# Designing a nanobody against a Gryllus longicercus chemosensory protein

The target, a chemosensory protein from the cricket Gryllus longicercus: MKTLVFLCLAVATVMAVEKYPDQWDNYPIDDVLKNDRILVVYIKCSLQDTPCSNKEAERLRQYLPEAIRTGCERCTDKQKELARYVIRFLREHKPQEWASIVSKYDPTGELRAKYEHFLKA

The starting binder, a 122-residue nanobody: QVQLVESGGGSVQPGESLRLSCQASGRSIDDFEVAWYRQAPGKQRELVARIDFDGSTEYGDSAWGRFTISRDNTRNTVYLQMTSLNVEDTAVYYCNGKVLSDSYPFTFEDYWGRGTQVTVSS

The two are predicted to dock like this:
């Protein structure tokens, strides 16, 4: 038992470089961000606890808890740049919706320093 | 498949109230932007009320102050509560639903009900 746990931890640290699929690296994010009707669907989906009917928005909802918890550890460099762009956009143009997302995914506020640091990289 | 079915139409006298229902099947009503439109004989179809994806509402000029749109996810239904009805409200009322497509990126799919008749006469 203890030997297996240590092997799992060692494997987990090696597998920390396994990234999310790179097909998301060049996602046309402006087609979402700059179309308010589509953006609202994505935001609503990100805020709900049940599956969304839209496949693309539901996929984002499924990745969000891990990505936020790990500080985007499994994100490629391009995906991190996309995430920074999205966060900056939401804070500037959708501040109430951004606050709702923060409240859902960081209800204690303990991740604030981490994502502020993430944004400066 | 996805269907929207209107009900609750009928004949009433001026000043009375009526509640229309738009029930969805095949998908959750919560996934839709839903609008009520109406069309009187010889007139163009006009917006009556809309409830957006986030629950915010919009009203056409003829409905403002008299009609209320609401969503009930437990019954998979959007309602149009109409009060202070007058003869000019006589029309076929249509439910329209828009949902973001799974098949075509960044494209909404558009669904219409068959309509329900509202007649206001003295």
């Amino acid at each position: 038992m203890k030997t297996l746990v240590f092997l799992c931890l060692a494997v987990a640290t090696v597998m920390a470089v396994e990234k999310y699929p790179d097909q998301w690296d060049n996602y046309p994010i402006d087609d979402v961000l700059k179309n308010d009707r589509i953006l609202v669907v994505y935001i609503k989906c990100s805020l709900q606890d049940t599956p969304c009917s839209n496949k693309e928005a539901e996929r984002l909802r499924q990745y969000l808890p891990e990505a936020i918890r790990t500080g985007c550890e499994r994100c490629t460099d391009k995906q991190k740049e996309l995430a920074r762009y999205v966060i900056r956009f939401l804070r500037e143009h959708k501040p109430q919706e951004w606050a709702s997302i923060v409240s859902k995914y960081d209800p204690t506020g303990e991740l604030r320093a981490k994502y502020e640091h993430f944004l400066k990289a | 498949q996805v269907q929207l079915v209107e009900s609750g139409g009928g004949s009433v006298q001026p000043g009375e109230s009526l509640r229309l229902s738009c029930q969805a099947s095949g998908r959750s009503i919560d996934d839709f932007e839903v609008a009520w439109y109406r069309q009187a004989p010889g007139k163009q179809r006009e917006l009556v009320a809309r409830i957006d994806f986030d629950g915010s509402t919009e009203y056409g000029d003829s409905a403002w102050g008299r009609f209320t749109i609401s969503r009930d996810n437990t019954r998979n239904t959007v309602y149009l509560q109409m009060t202070s009805l007058n003869v000019e409200d006589t029309a076929v009322y249509y439910c329209n639903g828009k949902v973001l497509s799974d098949s075509y990126p960044f494209t909404f799919e558009d669904y219409w009900g068959r309509g329900t008749q509202v007649t206001v006469s003295s």

Residues are numbered sequentially along each chain, not by an antibody scheme. All structures and binding outcomes here are computed predictions rather than measurements.

The site is a largely helical surface with a hydrophobic patch, including V32, I38, V41 and Y42, bordered by the basic R37, K44 and K55. The binder covers it with F53 from CDR2 and L100, F106 and F108 from CDR3, while CDR1 supplies polar contacts. Each candidate is compared with the baseline, the best design so far.

## D30K, L100Y and F108I

Binder D30 forms a salt bridge with target K44, L100 lies against I38, V41, Y42 and N54, and F108 covers R37 and I38.

This candidate is predicted to bind far worse and has no reliable pose. Lysine may repel K44 and tyrosine may crowd the patch, but the effects cannot be separated.

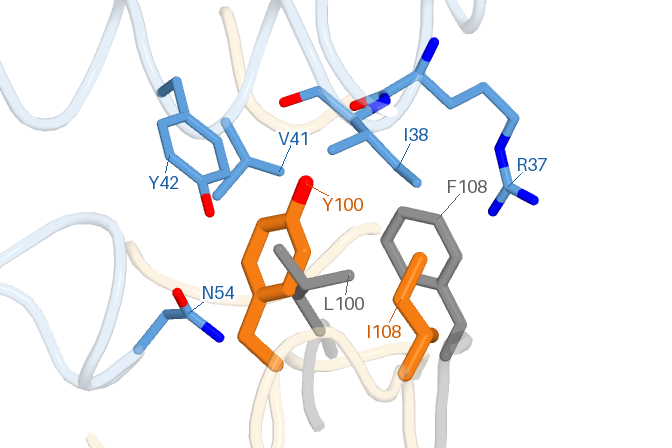
L100Y and F108I on the baseline's pose near R37, I38 and V41, with old side chains gray, new ones orange and target residues blue. Here and below, any dashes link polar atoms that lie close in one sampled model; only those that persist from model to model count as bonds in the text.

## F53I, S101L and F106H

Binder F53 touches target V41 and hydrogen-bonds to K44, S101 bonds through backbone to N54, and F106 spans Y27, P28, D31, V32 and I38.

The modelled interface deteriorates, leaving the placement uncertain. Replacing both phenylalanines may sacrifice useful nonpolar contact.

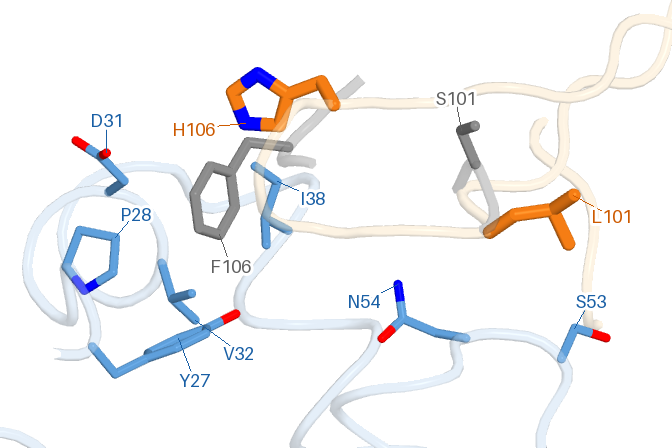
F106H and S101L near target Y27, V32, I38 and N54.

## R27D, D30N and F108M

Binder R27 hydrogen-bonds to target S53, D30 pairs with K44, and F108 rests on R37 and I38.

Binding is predicted to be worse, and no dependable pose emerges. Neutral asparagine cannot keep the salt bridge, which is one possible cost.

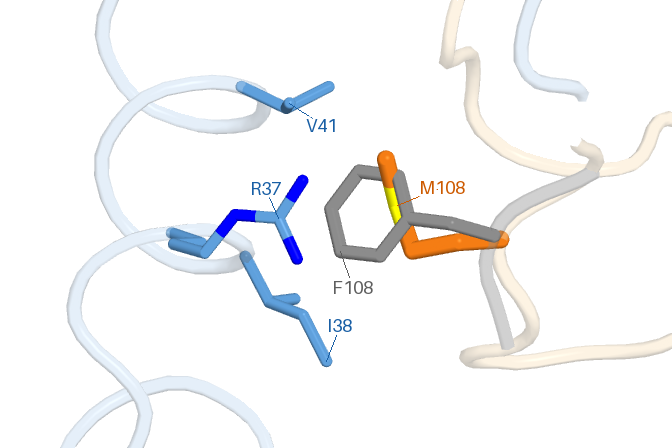
F108M on the baseline's pose beside target R37, I38 and V41.

## D31S, D102G and F108E

Binder D31 hydrogen-bonds to target S53, D102 to the backbone of K55, and F108 contacts R37 and I38.

The modelled interface deteriorates sharply, with no trustworthy pose. Glycine may loosen CDR3, and glutamate would put charge beside the nonpolar I38.

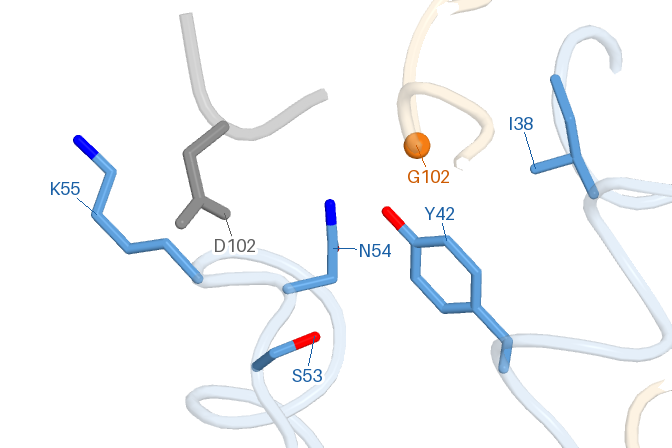
D102G on the baseline's pose near target N54 and K55.

## D31H and L100Y

Binder D31 bonds to target S53, while L100 sits in the hydrophobic patch.

The pair is predicted to bind much worse and cannot be placed confidently. L100Y recurs, raising suspicion about its bulk, though D31H could also be responsible.

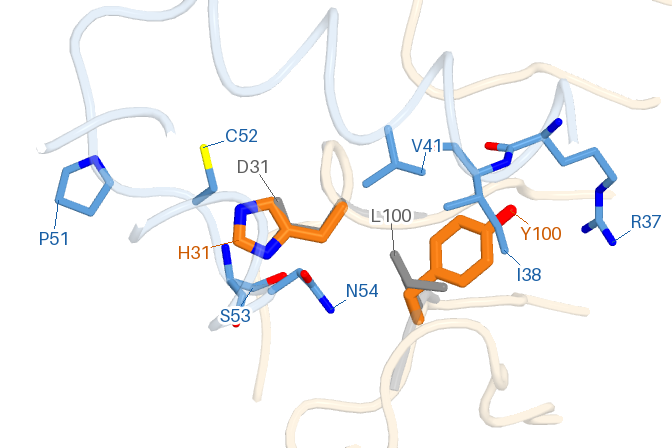
L100Y and D31H on the baseline's pose near target I38, V41, S53 and N54.

## Y104R and F106P

Binder Y104 has no stable target contact, whereas F106 reaches from Y27 and P28 across to I38.

The modelled interface improves, and this becomes the baseline. R104 forms a salt bridge with target E56, hydrogen-bonds to the backbone of Q23 and lies along Y27 and P28, despite the positive R59 nearby. P106 keeps V32 and I38, and binder P105 now meets P28. Compact proline may shape the loop and make room for arginine, so the credit belongs to the pair.

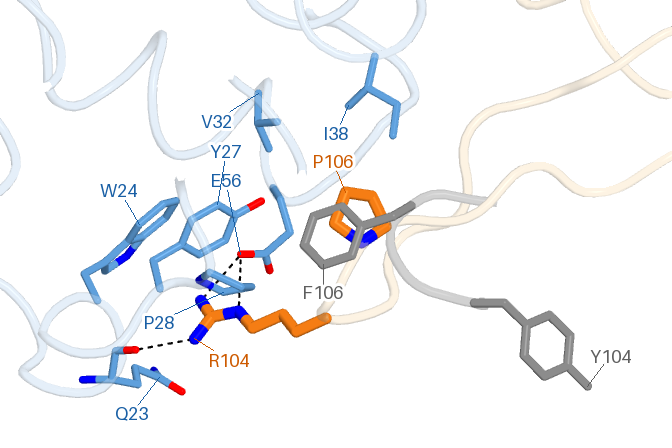
F106P and Y104R among target Q23, Y27, P28, V32, I38 and E56.

## G55D and F108L

Binder G55 makes no lasting contact, and F108 lies over target R37 and I38.

This candidate is predicted to bind better, so both mutations carry forward. L108 stays against R37, which binder F53 now also touches, while D55 finds no steady partner. The contacts do not clearly explain the gain.

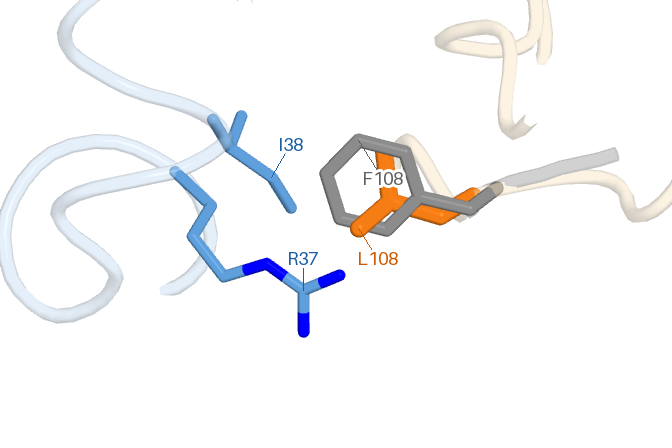
F108L beside target R37 and I38.

## D52K, T57L and S103T

None of these binder residues consistently touches the target.

Predicted binding is about the same, and the baseline stands. The new side chains also stay clear. Target K44 swaps its salt bridge from binder D30 to D55, and binder R27 lets go of S53, so gains and losses may cancel.

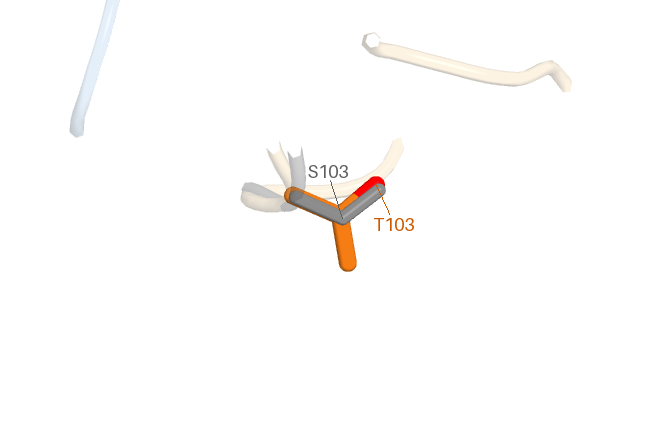
S103T, with no target residue close enough to draw.

## L100R, S101F and D102T

These consecutive binder residues all hydrogen-bond to target N54. L100 also fills the patch, and D102 holds K55.

The modelled interface deteriorates greatly and the pose becomes unreliable. Arginine would bring charge into nonpolar surroundings, and its altered neighbours may disturb the hydrogen bonds.

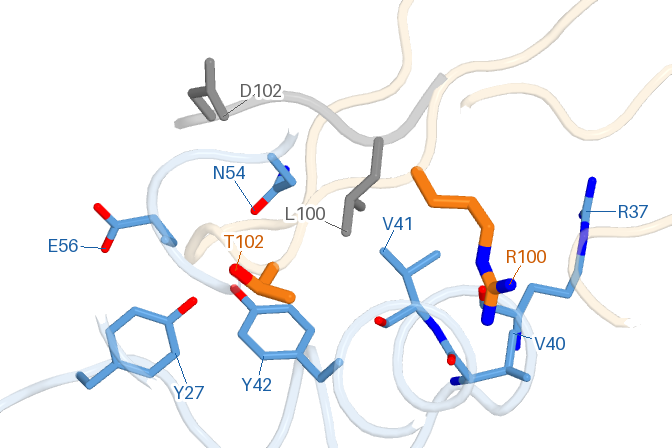
L100R and D102T on the baseline's pose near target V41, Y42 and N54.

## T57L and K98V

Binder T57 lacks a steady contact, while K98 rests against the likewise positive target R37.

The prediction is essentially unchanged, and neither mutation is kept. V98 only grazes R37, binder R104 settles against E56, and the R27 bond to S53 disappears. Removing the likely repulsion seems insufficient here.

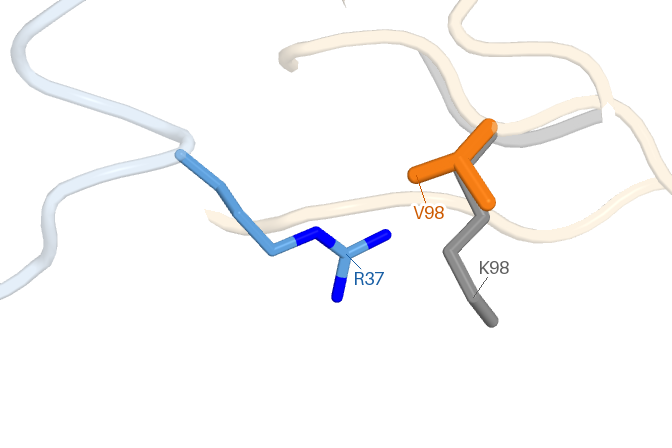
K98V next to target R37.

## E33R and P106A

Binder E33 forms a salt bridge with target R37, and P106 nestles against V32 and I38.

Far worse binding is predicted, without a credible pose. Arginine could turn attraction into repulsion, while alanine gives up proline's rigidity.

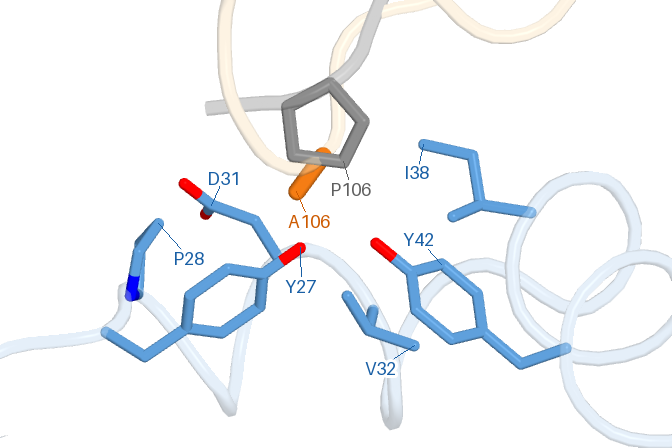
P106A near target V32 and I38.

## D31T, F53Y and P105L

Binder D31 bonds to target S53, F53 lies on R37, V40 and V41, and P105 touches the target's P28 and D31.

The modelled interface deteriorates markedly, and its geometry is uncertain. A lost carboxylate, an added hydroxyl beside the valines or a looser loop could each contribute.

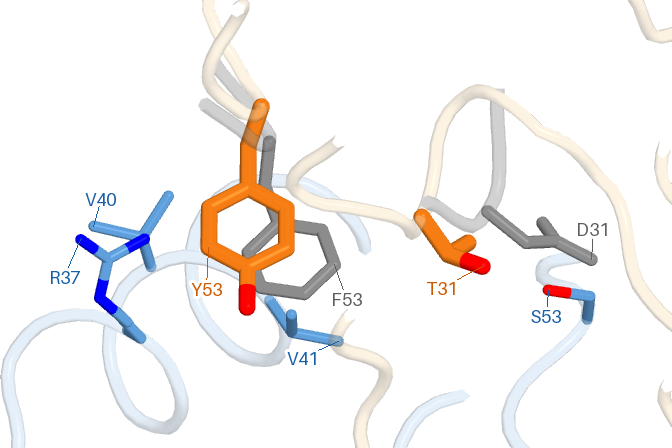
F53Y and D31T near target R37, V40, V41 and S53.

## D52K, T57L and K98V

Binder D52 and T57 have no steady partners, and K98 sits against target R37.

Together these are predicted to bind better, giving a new baseline. V98 barely reaches R37, R104 leans on E56, and D55 takes over K44 from D30, while R27 loses S53.

Adding D52K to the neutral T57L and K98V pair makes the difference, although K52 has no steady target contact. It may act by positioning D55, since that salt bridge appears in both candidates containing K52. The earlier one retained K98 and carried S103T without improving, so the benefit seems to depend on context.

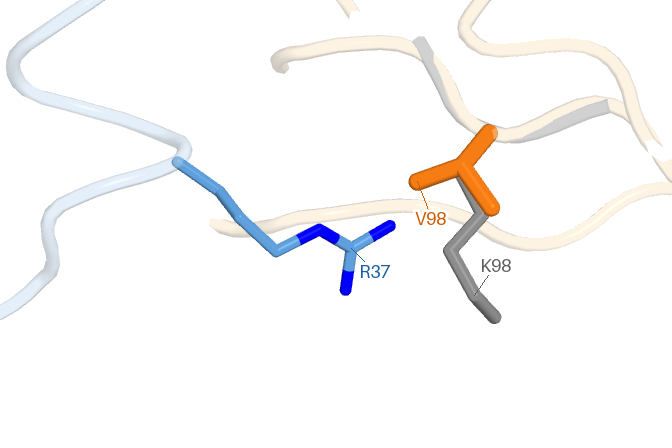
K98V beside target R37.

## R104W, P106Y and L108Y

Binder R104 runs along target Q23, W24, Y27 and P28 and pairs with E56. P106 touches V32 and I38, and L108 touches R37 and I38.

The candidate is predicted to bind far worse, with no convincing pose. The aromatic rings may overcrowd the loop, and tryptophan cannot replace the salt bridge.

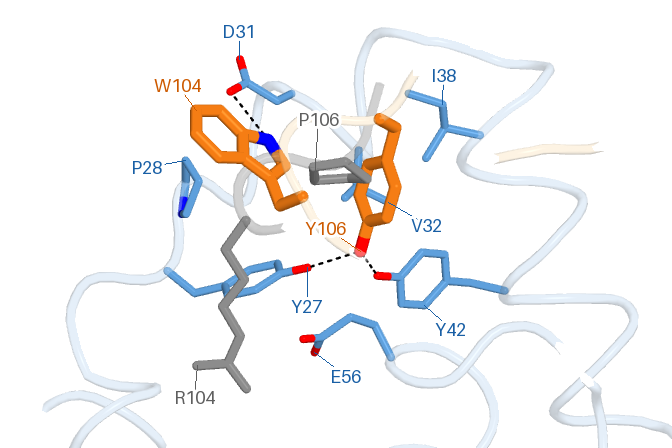
R104W and P106Y near target Y27, V32, I38 and E56.

## V98E and R104H

Binder V98 just brushes target R37, while R104 stretches between Q23 and E56.

The modelled interface deteriorates severely, even though E98 gains a salt bridge with R37. H104 touches Y27 and hydrogen-bonds to E56 but loses Q23, W24 and P28. Binder D102 also loses its bond to N54, and P106 shifts from I38 to Y42. Arginine's reach and charge probably matter more than the added ion pair.

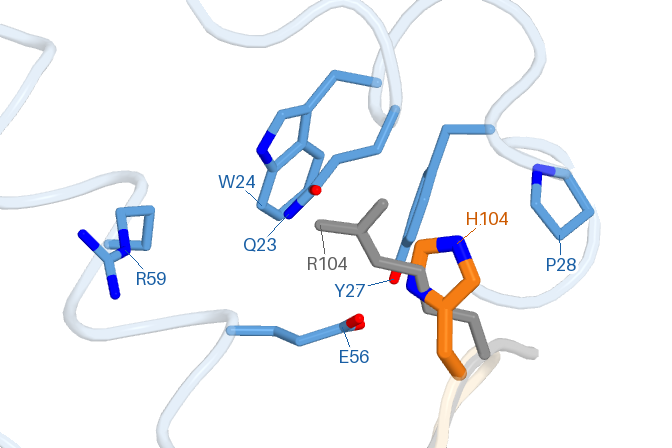
R104H among target Q23, W24, Y27, P28 and E56.

## L100Y and D102Y

Binder L100 occupies the hydrophobic patch, and D102 hydrogen-bonds to target N54 and K55.

Predicted binding is much worse, and the pose is unresolved. Every candidate with tyrosine or arginine at 100 fares badly, suggesting limited room, though none changes that position alone.

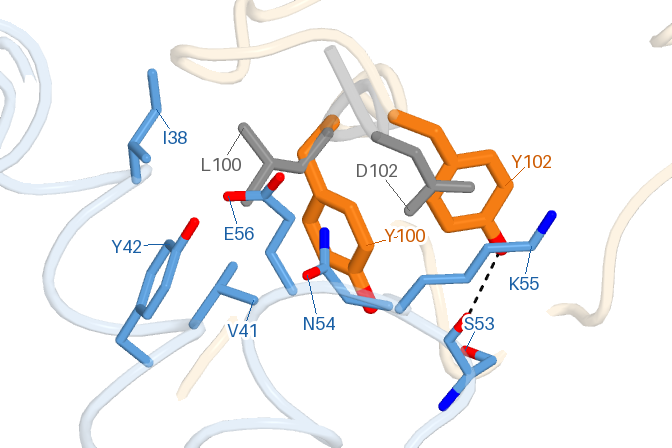
L100Y and D102Y on the baseline's pose near target V41, Y42, N54 and K55.

## F53D and D54I

Binder F53 rests on target R37 and V41 and bonds through backbone to K44, while D54 skims V40.

The modelled interface deteriorates substantially. D53 scarcely reaches K44, I54 has no stable contact, and D55 loses its salt bridge. Losing the ring probably unseats CDR2.

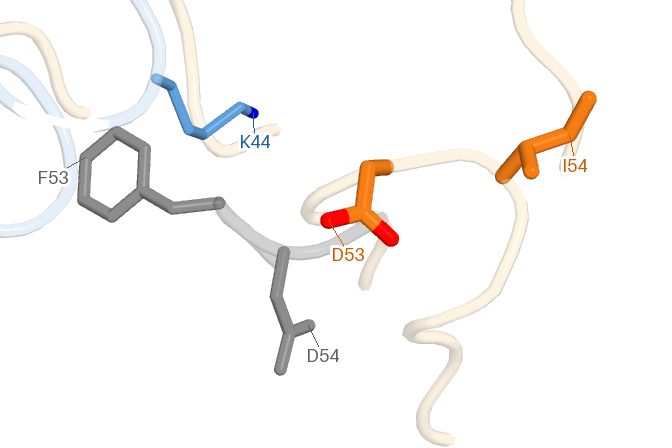
F53D and D54I near target K44, with the baseline laid onto the new pose.

## What the target wants

The best design carries D52K, G55D, T57L, K98V, Y104R, F106P and F108L. It has a confidently modelled interface and is predicted to bind far better than the start.

Its sequence: QVQLVESGGGSVQPGESLRLSCQASGRSIDDFEVAWYRQAPGKQRELVARIKFDDSLEYGDSAWGRFTISRDNTRNTVYLQMTSLNVEDTAVYYCNGVVLSDSRPPTLEDYWGRGTQVTVSS

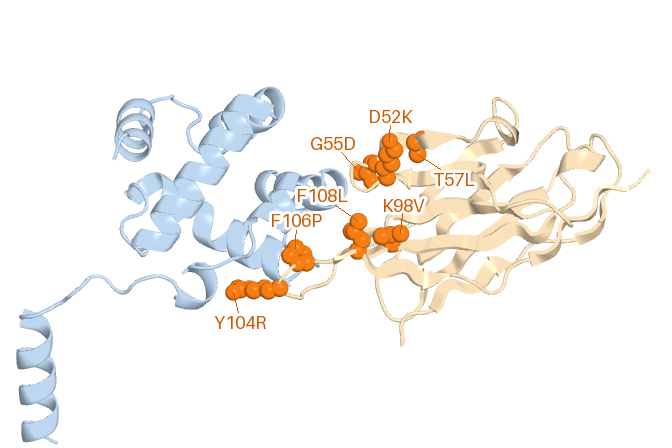
The final complex, with the target pale blue, the binder pale orange and mutated side chains as orange spheres.

The predictions favor a nonpolar centre of modest bulk: binder F53 on target V41, L100 among I38, V41 and Y42, prolines at 105 and 106 against P28 and V32, and L108 on R37 and I38.

Around it, they favor complementary charges, with binder R104 reaching target E56, E33 facing R37 and D55 facing K44. Small polar side chains at binder 31, 101 and 102 suit the target's S53 to K55 stretch. K52, L57 and V98 appear to help indirectly, in combination.

They disfavor extra bulk at 100, shortening R104, charge in place of F53, and positive side chains facing R37 or K44. Because the mutations come in groups, these single-position preferences remain inferences.